# Shaping a nanobody against a bacterial cupin domain

The surface covered by this nanobody is made mostly of β-strands, with a few adjoining loops. It mixes arginines and acidic side chains with small nonpolar patches and exposed backbone. It belongs to an (S)-ureidoglycine aminohydrolase cupin domain-containing protein from Pseudomonadota, and the sequence may represent just one domain.

Target sequence: MSLTIIDRSMTIARLHPWGSLSKLGAEILEGGDVQAYGDATHGAPADPINAGYFGTSKGTYRLVYPFSEQATILQGEVRITDESTGRSALFRAGDSWFVEKGTSTLWEVLSDSFTKHYLAFS

Starting nanobody (VHH): QVQLQESGGGLVQAGGSLRLSCAASGTVFGIYMMGWYRQAPGKERELVAGILRGGIKIYADSVKGRFTISRDNAKNTVYLQMNSLKPEDTAVYYCAVMIEDRRDSRYLDTYWGQGTQVTVSS

Here is the predicted structure of the unmutated complex.
Amino acid sequence: MSLTIIDRSMTIARLHPWGSLSKLGAEILEGGDVQAYGDATHGAPADPINAGYFGTSKGTYRLVYPFSEQATILQGEVRITDESTGRSALFRAGDSWFVEKGTSTLWEVLSDSFTKHYLAFS
Amino acid sequence: QVQLQESGGGLVQAGGSLRLSCAASGTVFGIYMMGWYRQAPGKERELVAGILRGGIKIYADSVKGRFTISRDNAKNTVYLQMNSLKPEDTAVYYCAVMIEDRRDSRYLDTYWGQGTQVTVSS
Repeated sequence: MSLTIIDRSMTIARLHPWGSLSKLGAEILEGGDVQAYGDATHGAPADPINAGYFGTSKGTYRLVYPFSEQATILQGEVRITDESTGRSALFRAGDSWFVEKGTSTLWEVLSDSFTKHYLAFS
Repeated sequence: QVQLQESGGGLVQAGGSLRLSCAASGTVFGIYMMGWYRQAPGKERELVAGILRGGIKIYADSVKGRFTISRDNAKNTVYLQMNSLKPEDTAVYYCAVMIEDRRDSRYLDTYWGQGTQVTVSS
């Protein structure tokens, strides 16, 4: 199938658990052992272009982006802050961002969890 | 309008200490984060330390264990205690205050101090 439909109602309960977010290079600041969830929609993580669903439980964490990413929030509410510029926004379902590889970000998952669909470029 | 009053910079020998302070006044409702950035010649401005509304503290990796941020909420004043200073800490240090945008609280506006020079001699 050459067309993949992204399910806007996706939740972390429907995604494969990936274990602790800290295994993905994040520094967890609040929320206990914040858990990560995901499933691919295109390609594999090693591919120069890949896409998938991703989400986490509630928490506050910092991440230096290891790839560039365009993403859309499907469910939940997050604040993302670019630590280098101070630029910050609250994102809800349907809101999107683009972030460059190497950007240091501060994340606050304000809802019980969130999900996004992303397109990653390395 | 927001005014920032910075103090505490100067020249110090390696291994020494300095304490920076920054008081915010004016239209200061909705403060999300107060903190410090620095910029060395030829480099991008980087976050050194910040303290979020809920009290969570963040630090650049290069200063963890040496710098301590604190805040006096009653005075809207943030402090940076800088211990065990290194020549690599030489930079202009800028107070930064991130405040919710009055028209759209999804966004933050960042206000910057004029900067104070910190010079660490070997």

All structures and binding effects here come from computation, not experiment. Each step makes substitutions in the parent sequence, the best design so far, and is compared with it. Numbering is sequential along each chain, with no antibody scheme. Target residues are labelled as such, and all others belong to the binder.

## 1. Ile58 to Asn

For Ile58 to Asn in CDR2, the prediction is that binding goes down. Isoleucine rests against target Arg62, whereas asparagine lies against target Leu29 and hydrogen-bonds to target Glu83. Asp61 gains a salt bridge to target Arg62, but the Arg106 backbone loses its hydrogen bond to target Arg79. The new polar contacts apparently do not repay what is lost, so the parent sequence stays.

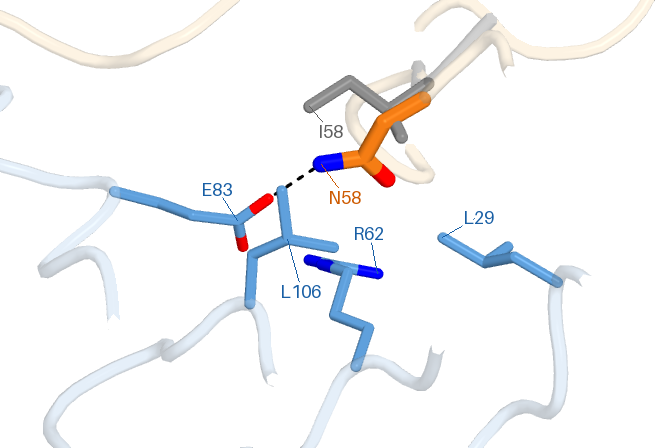
Ile58 to Asn near target Leu29, Arg62 and Glu83, with the old side chain gray, the new one orange and target residues blue. The close-ups each come from a single predicted structure, whose polar contacts are dashed; the discussion ignores those that don't recur across predictions.

## 2. Tyr32 to Glu, Ser105 to Met, Tyr107 to Gln

When these substitutions enter CDR1 and CDR3, the predicted complex is much weaker. In the parent sequence, Tyr32 lies against target Arg79 and Glu108 and hydrogen-bonds to the latter. The Ser105 backbone bonds to target Arg79, and Tyr107 covers target Ala89. The variant cannot be placed reliably, so we discard it without knowing which change is responsible.

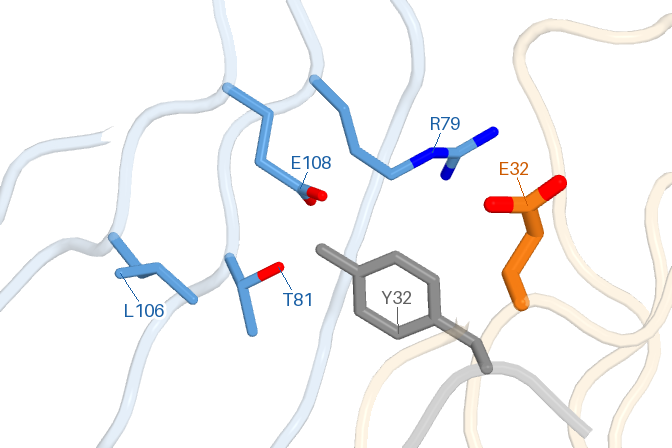
Tyr32 to Glu, with target Arg79, Thr81, Leu106 and Glu108.

## 3. Tyr32 to Phe, Leu52 to Ile, Arg106 to Ser

For this variant, which alters every CDR, predicted affinity falls sharply. Phenylalanine lacks the hydroxyl that can bond to target Glu108. Isoleucine reshapes the side chain touching target Leu106, and serine is far shorter than the arginine lying along target Leu90 and Arg92. Any of these could matter, but no dependable binding geometry emerges, and none is kept.

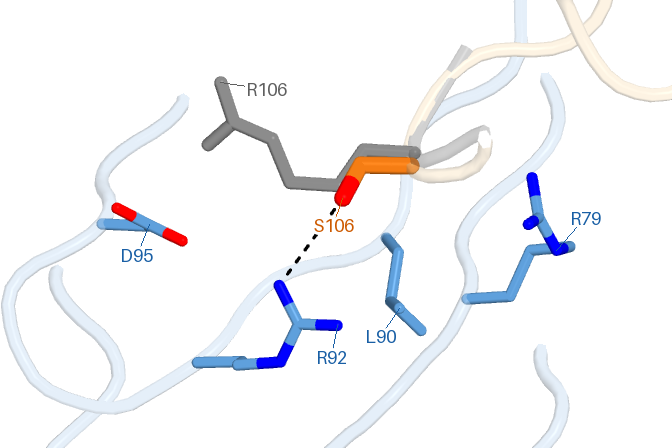
Arg106 to Ser, with target Arg79, Leu90, Arg92 and Asp95.

## 4. Tyr32 to Phe, Leu52 to Asn, Ile58 to Leu

The computed effect of these CDR1 and CDR2 substitutions is a large reduction in binding. The Tyr32 hydroxyl goes again, a polar amide replaces the leucine beside target Leu106, and the side chain against target Arg62 changes its branching. The variant's position on the target is too uncertain to apportion blame, and the parent sequence stands.

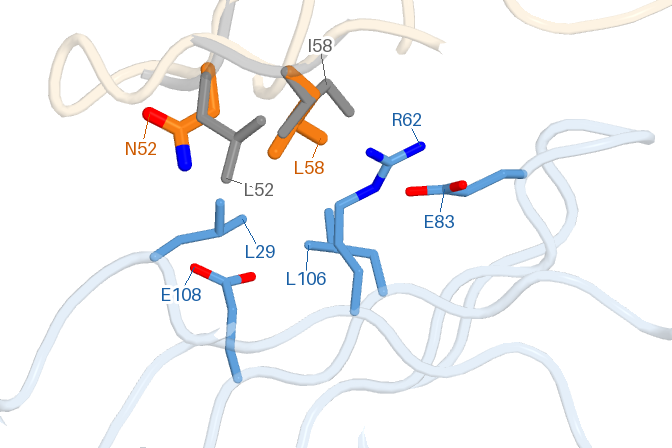
Ile58 to Leu and Leu52 to Asn, laid onto the earlier design's pose, with target Leu29, Arg62, Glu83, Leu106 and Glu108.

## 5. Tyr32 to Glu, Leu52 to Lys, Arg106 to Ala

This variant is expected to bind about as well as the parent sequence, although the nanobody shifts on the target. Glu32 only grazes target Arg79. Lys52 trades the contact with target Leu106 for salt bridges to target Glu30 and Glu108 and a hydrogen bond to target Thr60. Ala106 retains the backbone pairing with target Leu90 and removes a positive charge near target Arg92.

A lysine among acidic groups plausibly offsets the lost tyrosine contacts, but it is not tested alone. With no net gain, we keep the parent sequence.

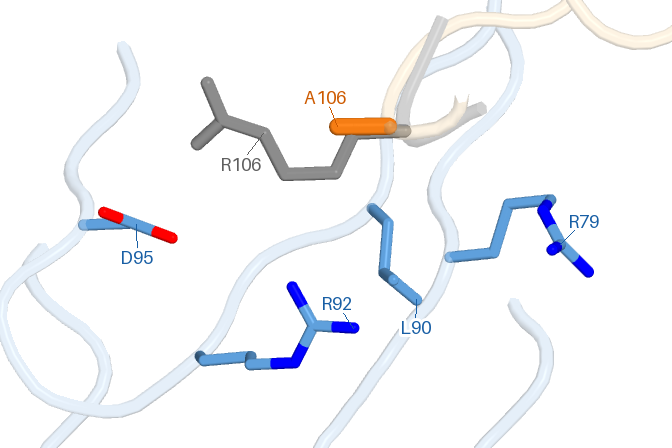
Arg106 to Ala, with target Arg79, Leu90, Arg92 and Asp95.

## 6. Ile58 to Ser, Met98 to Val, Ser105 to Asp

With these changes in CDR2 and CDR3, predicted binding is far down. They shrink the side chain against target Arg62, shorten the one touching target Thr81 and Gly86, and add a charge where the backbone bonds to target Arg79. No trustworthy placement is found, leaving the cause unresolved, and the set is dropped.

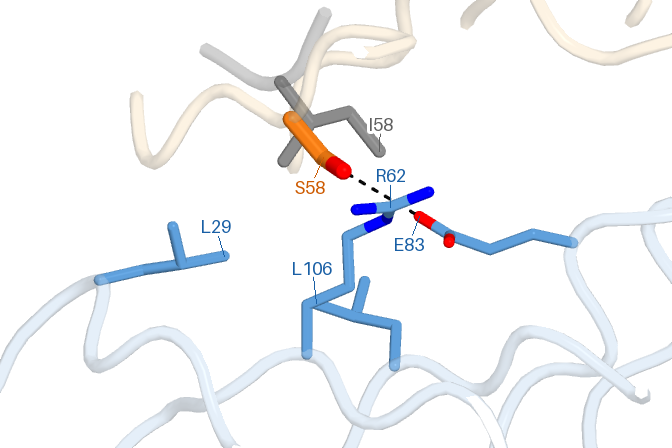
Ile58 to Ser, with target Leu29, Arg62, Glu83 and Leu106.

## 7. Ser105 to Asp

When Ser105 to Asp is introduced alone, the modelled complex is weaker. Aspartate preserves the backbone bond to target Arg79 and adds a salt bridge to target Arg92, but neighboring Arg106 loses its own backbone bond to target Arg79. Exposed salt bridges often yield little because water already satisfies both charges, and this one may also disturb the loop. Serine stays.

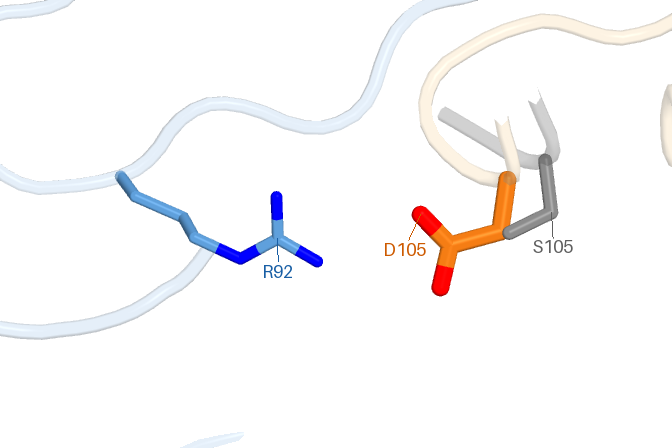
Ser105 to Asp, with target Arg92.

## 8. Met98 to Ile, Ser105 to Asp, Arg106 to Pro

For this CDR3 variant, computed affinity falls steeply, and the nanobody shifts. Ile98 leaves target Thr81 and only brushes target Gly86, while Asp105 makes no lasting contact. Pro106 keeps just the backbone pairing with target Leu90. Framework residues Tyr37 and Leu47 move from target Glu83 to target Thr85 and Ser84, respectively. Proline's restricted backbone may distort the loop, though the other changes could contribute. The variant is set aside.

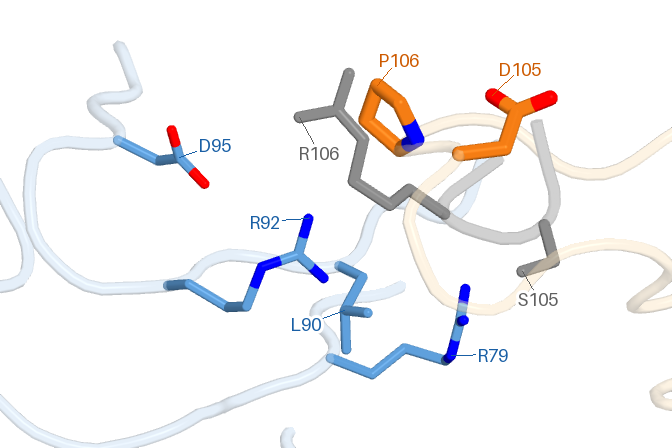
Arg106 to Pro and Ser105 to Asp, with target Arg79, Leu90, Arg92 and Asp95.

## 9. Arg106 to Lys

The predicted effect of Arg106 to Lys is a reduction in binding. Lysine holds on to target Leu90 and forms a salt bridge with target Asp95, but gives up the backbone bond to target Arg79 and the contact with target Arg92. Preserving the charge evidently does not preserve the fit, and arginine remains.

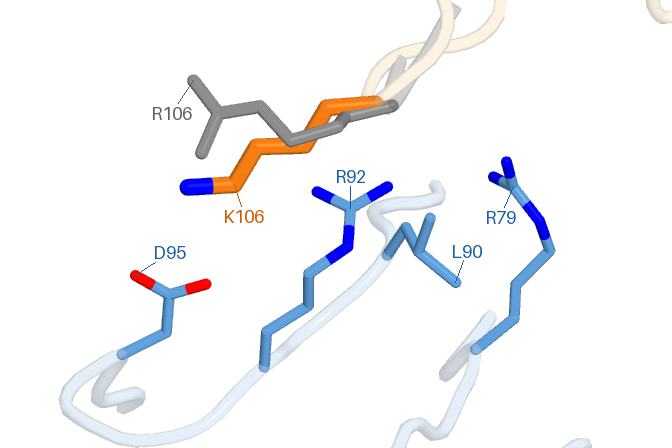
Arg106 to Lys, with target Arg79, Leu90, Arg92 and Asp95.

## 10. Tyr107 to Leu

The Tyr107 to Leu variant is predicted to bind about as tightly as the parent sequence. Both CDR3 side chains cover target Ala89, which suggests that this small nonpolar patch needs neither a ring nor a hydroxyl. Leucine offers no advantage and is not adopted.

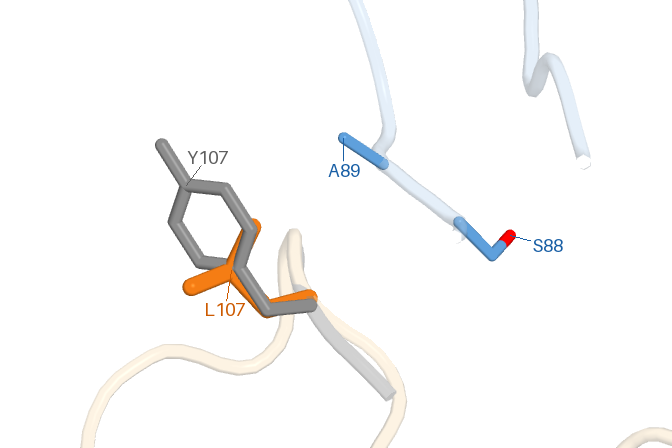
Tyr107 to Leu, with target Ser88 and Ala89.

## 11. Tyr107 to Glu

For Tyr107 to Glu, the computed result is that binding goes down. Glutamate merely skims target Ser88 and Ala89, and the backbones of Ser105 and Arg106 both release target Arg79. Read alongside the leucine result, this suggests that nonpolar bulk here helps seat the adjacent loop. Tyrosine stays.

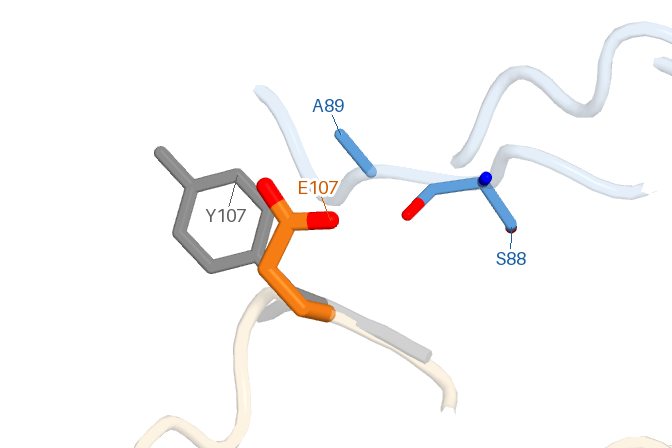
Tyr107 to Glu, with target Ser88 and Ala89.

## 12. Ile58 to Asn, Glu100 to Gln, Thr110 to Pro

When these CDR2 and CDR3 substitutions are made together, the predicted complex is tighter. Asn58 hydrogen-bonds to target Glu83, this time while staying against target Arg62. Gln100 lightly touches target Arg79, where glutamate had no stable contact. Pro110 settles against target Gly86 and Arg87, whereas threonine only grazed the glycine.

Asp109 gains a salt bridge to target Arg87, Tyr37 bonds to the backbone of target Gly86, and Leu52 reaches target Glu108. Arg106 loses its backbone bond to target Arg79, so that bond is dispensable here. Proline may steady the loop, but its effect is not isolated. Because Asn58 alone was unfavorable, the gain appears to depend on its companions. This variant becomes the parent sequence.

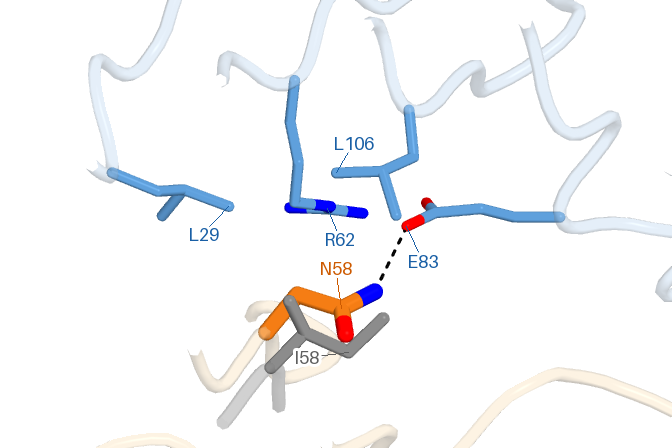
Ile58 to Asn, with target Leu29, Arg62, Glu83 and Leu106.

## 13. Tyr32 to Val, Arg106 to Tyr, Leu108 to Val

For this CDR1 and CDR3 variant, predicted affinity drops a long way. Val32 touches target Arg79 but cannot hydrogen-bond to target Glu108. In the new parent sequence, Arg106 pairs with the backbone of target Leu90 and forms a salt bridge to target Asp95, whereas tyrosine keeps only an uncharged hold on that aspartate. Val108 retains backbone pairing with target Ser88 but leaves target Arg79, as does the Ser105 backbone. The cost may be shared among these losses, and we drop all three substitutions.

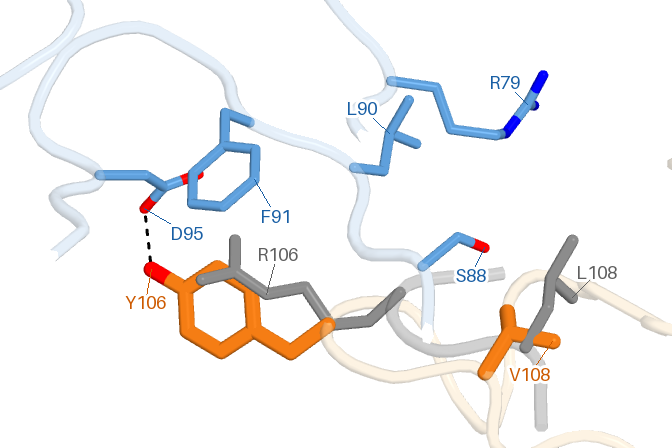
Arg106 to Tyr and Leu108 to Val, with target Arg79, Ser88, Leu90 and Asp95.

## 14. Met98 to Val

The modelled effect of Met98 to Val in CDR3 is an improvement in binding. Methionine by now only brushes target Thr81, Gly86 and Ser88, and valine just grazes the glycine. These contacts do not explain the gain. A compact, less flexible side chain may suit the base of this loop, though the valine and isoleucine combinations in steps 6 and 8 show that this is no guarantee. Val98 is carried forward.

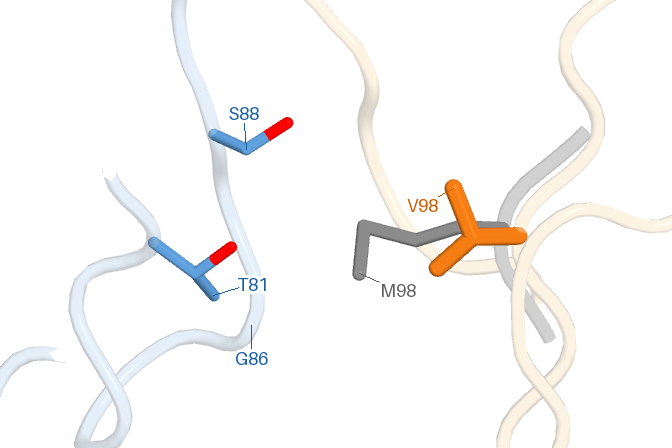
Met98 to Val, with target Thr81, Gly86 and Ser88.

## 15. Tyr32 to Glu

The Tyr32 to Glu variant is expected to bind far less tightly than the parent sequence. Glutamate forms a salt bridge with target Arg79 but surrenders the ring's contacts and the hydrogen bond to target Glu108. Ser105 and Leu108 also let go of target Arg79, and Asp109 no longer lies against target Arg87.

Tyrosine seems to support this wider arrangement, and it stays. The same substitution was tolerated in step 5, but there it came with Lys52, Ala106 and a shifted pose.

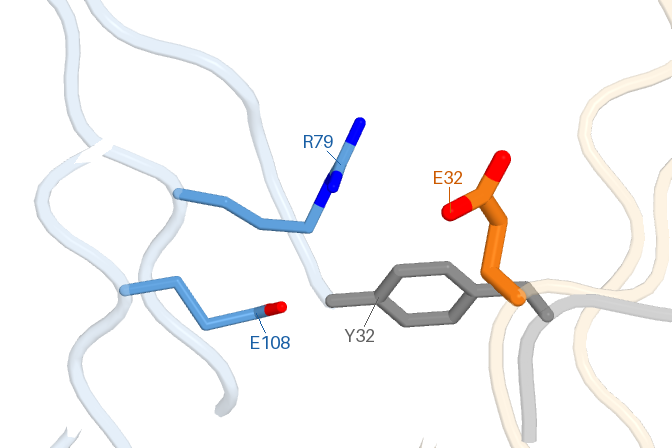
Tyr32 to Glu, with target Arg79 and Glu108.

## 16. Leu52 to Thr, Arg106 to Pro, Leu108 to Phe

With these CDR2 and CDR3 substitutions, computed binding is sharply down. Thr52 leaves target Leu106 and scarcely reaches target Glu108. Pro106 loses the bonds to target Leu90 and Asp95. Phe108 keeps its backbone pairing with target Ser88 but lies against target Ala89 and Leu90 instead of target Arg79. Tyr107 loses target Ala89, perhaps crowded out by the new ring, and Ser105 releases target Arg79. No single cause is established, and the parent sequence stands.

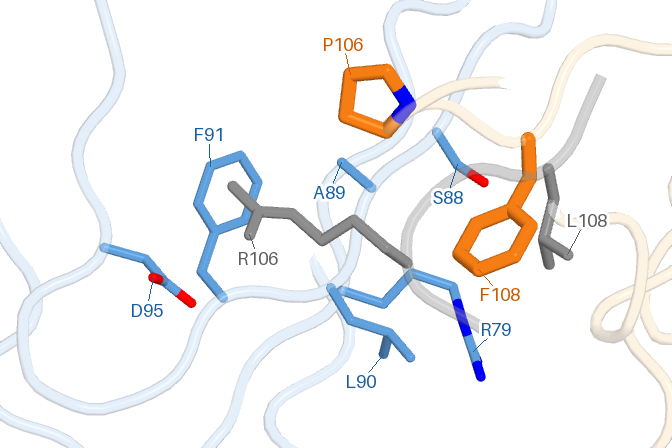
Leu108 to Phe and Arg106 to Pro, with target Arg79, Ser88, Ala89, Leu90 and Asp95.

## 17. Gly30 to Asn, Met33 to Ser, Asp101 to Glu

When these CDR1 and CDR3 substitutions are introduced, the modelled complex is tighter. None of the positions touches the target consistently before or after, and Tyr37 actually loses its bond to the backbone of target Gly86. The contacts offer no explanation, although an indirect effect on loop shape is possible. All three enter the parent sequence.

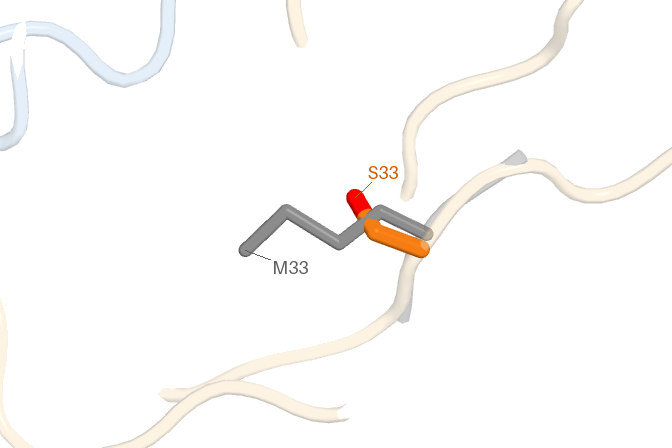
Met33 to Ser, with no target residue close enough to be drawn.

## 18. Pro110 to Arg

For Pro110 to Arg in CDR3, predicted affinity falls heavily. Proline sits against target Gly86, while the arginine variant has no reliable placement. Lost rigidity, extra bulk or repulsion from nearby target Arg87 could each be responsible. Proline stays.

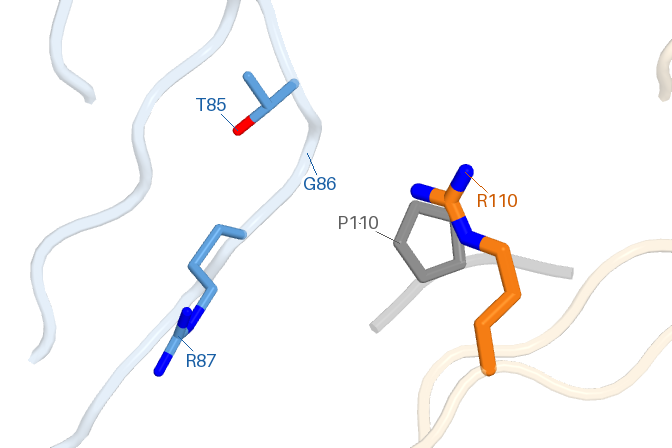
Pro110 to Arg, with target Thr85, Gly86 and Arg87.

## The resulting design and what the predictions favor

The best design comes from step 17 and carries Asn30, Ser33, Asn58, Val98, Gln100, Glu101 and Pro110. It is predicted to bind far better than the starting nanobody, with a confidently modelled interface.

Final sequence: QVQLQESGGGLVQAGGSLRLSCAASGTVFNIYSMGWYRQAPGKERELVAGILRGGIKNYADSVKGRFTISRDNAKNTVYLQMNSLKPEDTAVYYCAVVIQERRDSRYLDPYWGQGTQVTVSS

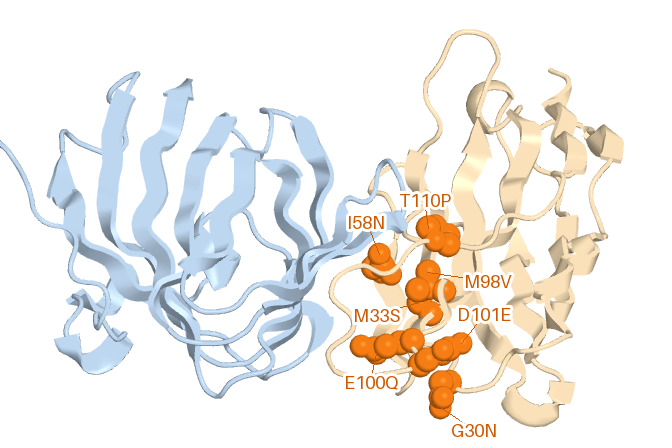
The whole final complex, with the target pale blue, the binder pale orange and side chains that differ from the start as orange spheres.

The predictions favor a CDR3 that follows the target's exposed backbone, with Arg106 paired to target Leu90 and Leu108 to target Ser88. Target Arg79 appears to be a hub, met by the Tyr32 ring, the Leu108 side chain and the Ser105 backbone. Tyrosine suits position 32 because it can also hydrogen-bond to target Glu108. Position 107 favors nonpolar bulk over target Ala89, position 110 a proline against target Gly86, and position 98 a compact valine. Arg106 and Asp109 supply complementary charges for target Asp95 and Arg87.

In CDR2, the favored design keeps Leu52 against target Leu106 and Glu108, and Ile56 against target Leu29, Glu30 and Thr60. Asn58 bridges target Arg62 and Glu83, but is favored only alongside the accompanying CDR3 changes.

The predictions argue against lone acidic substitutions at 32, 105 or 107, lysine at 106 and arginine at 110. Proline at 106 is also suspect, though it is tested only in combination. Above all, they discourage adding a salt bridge at the expense of the close fit and backbone hydrogen bonds around it.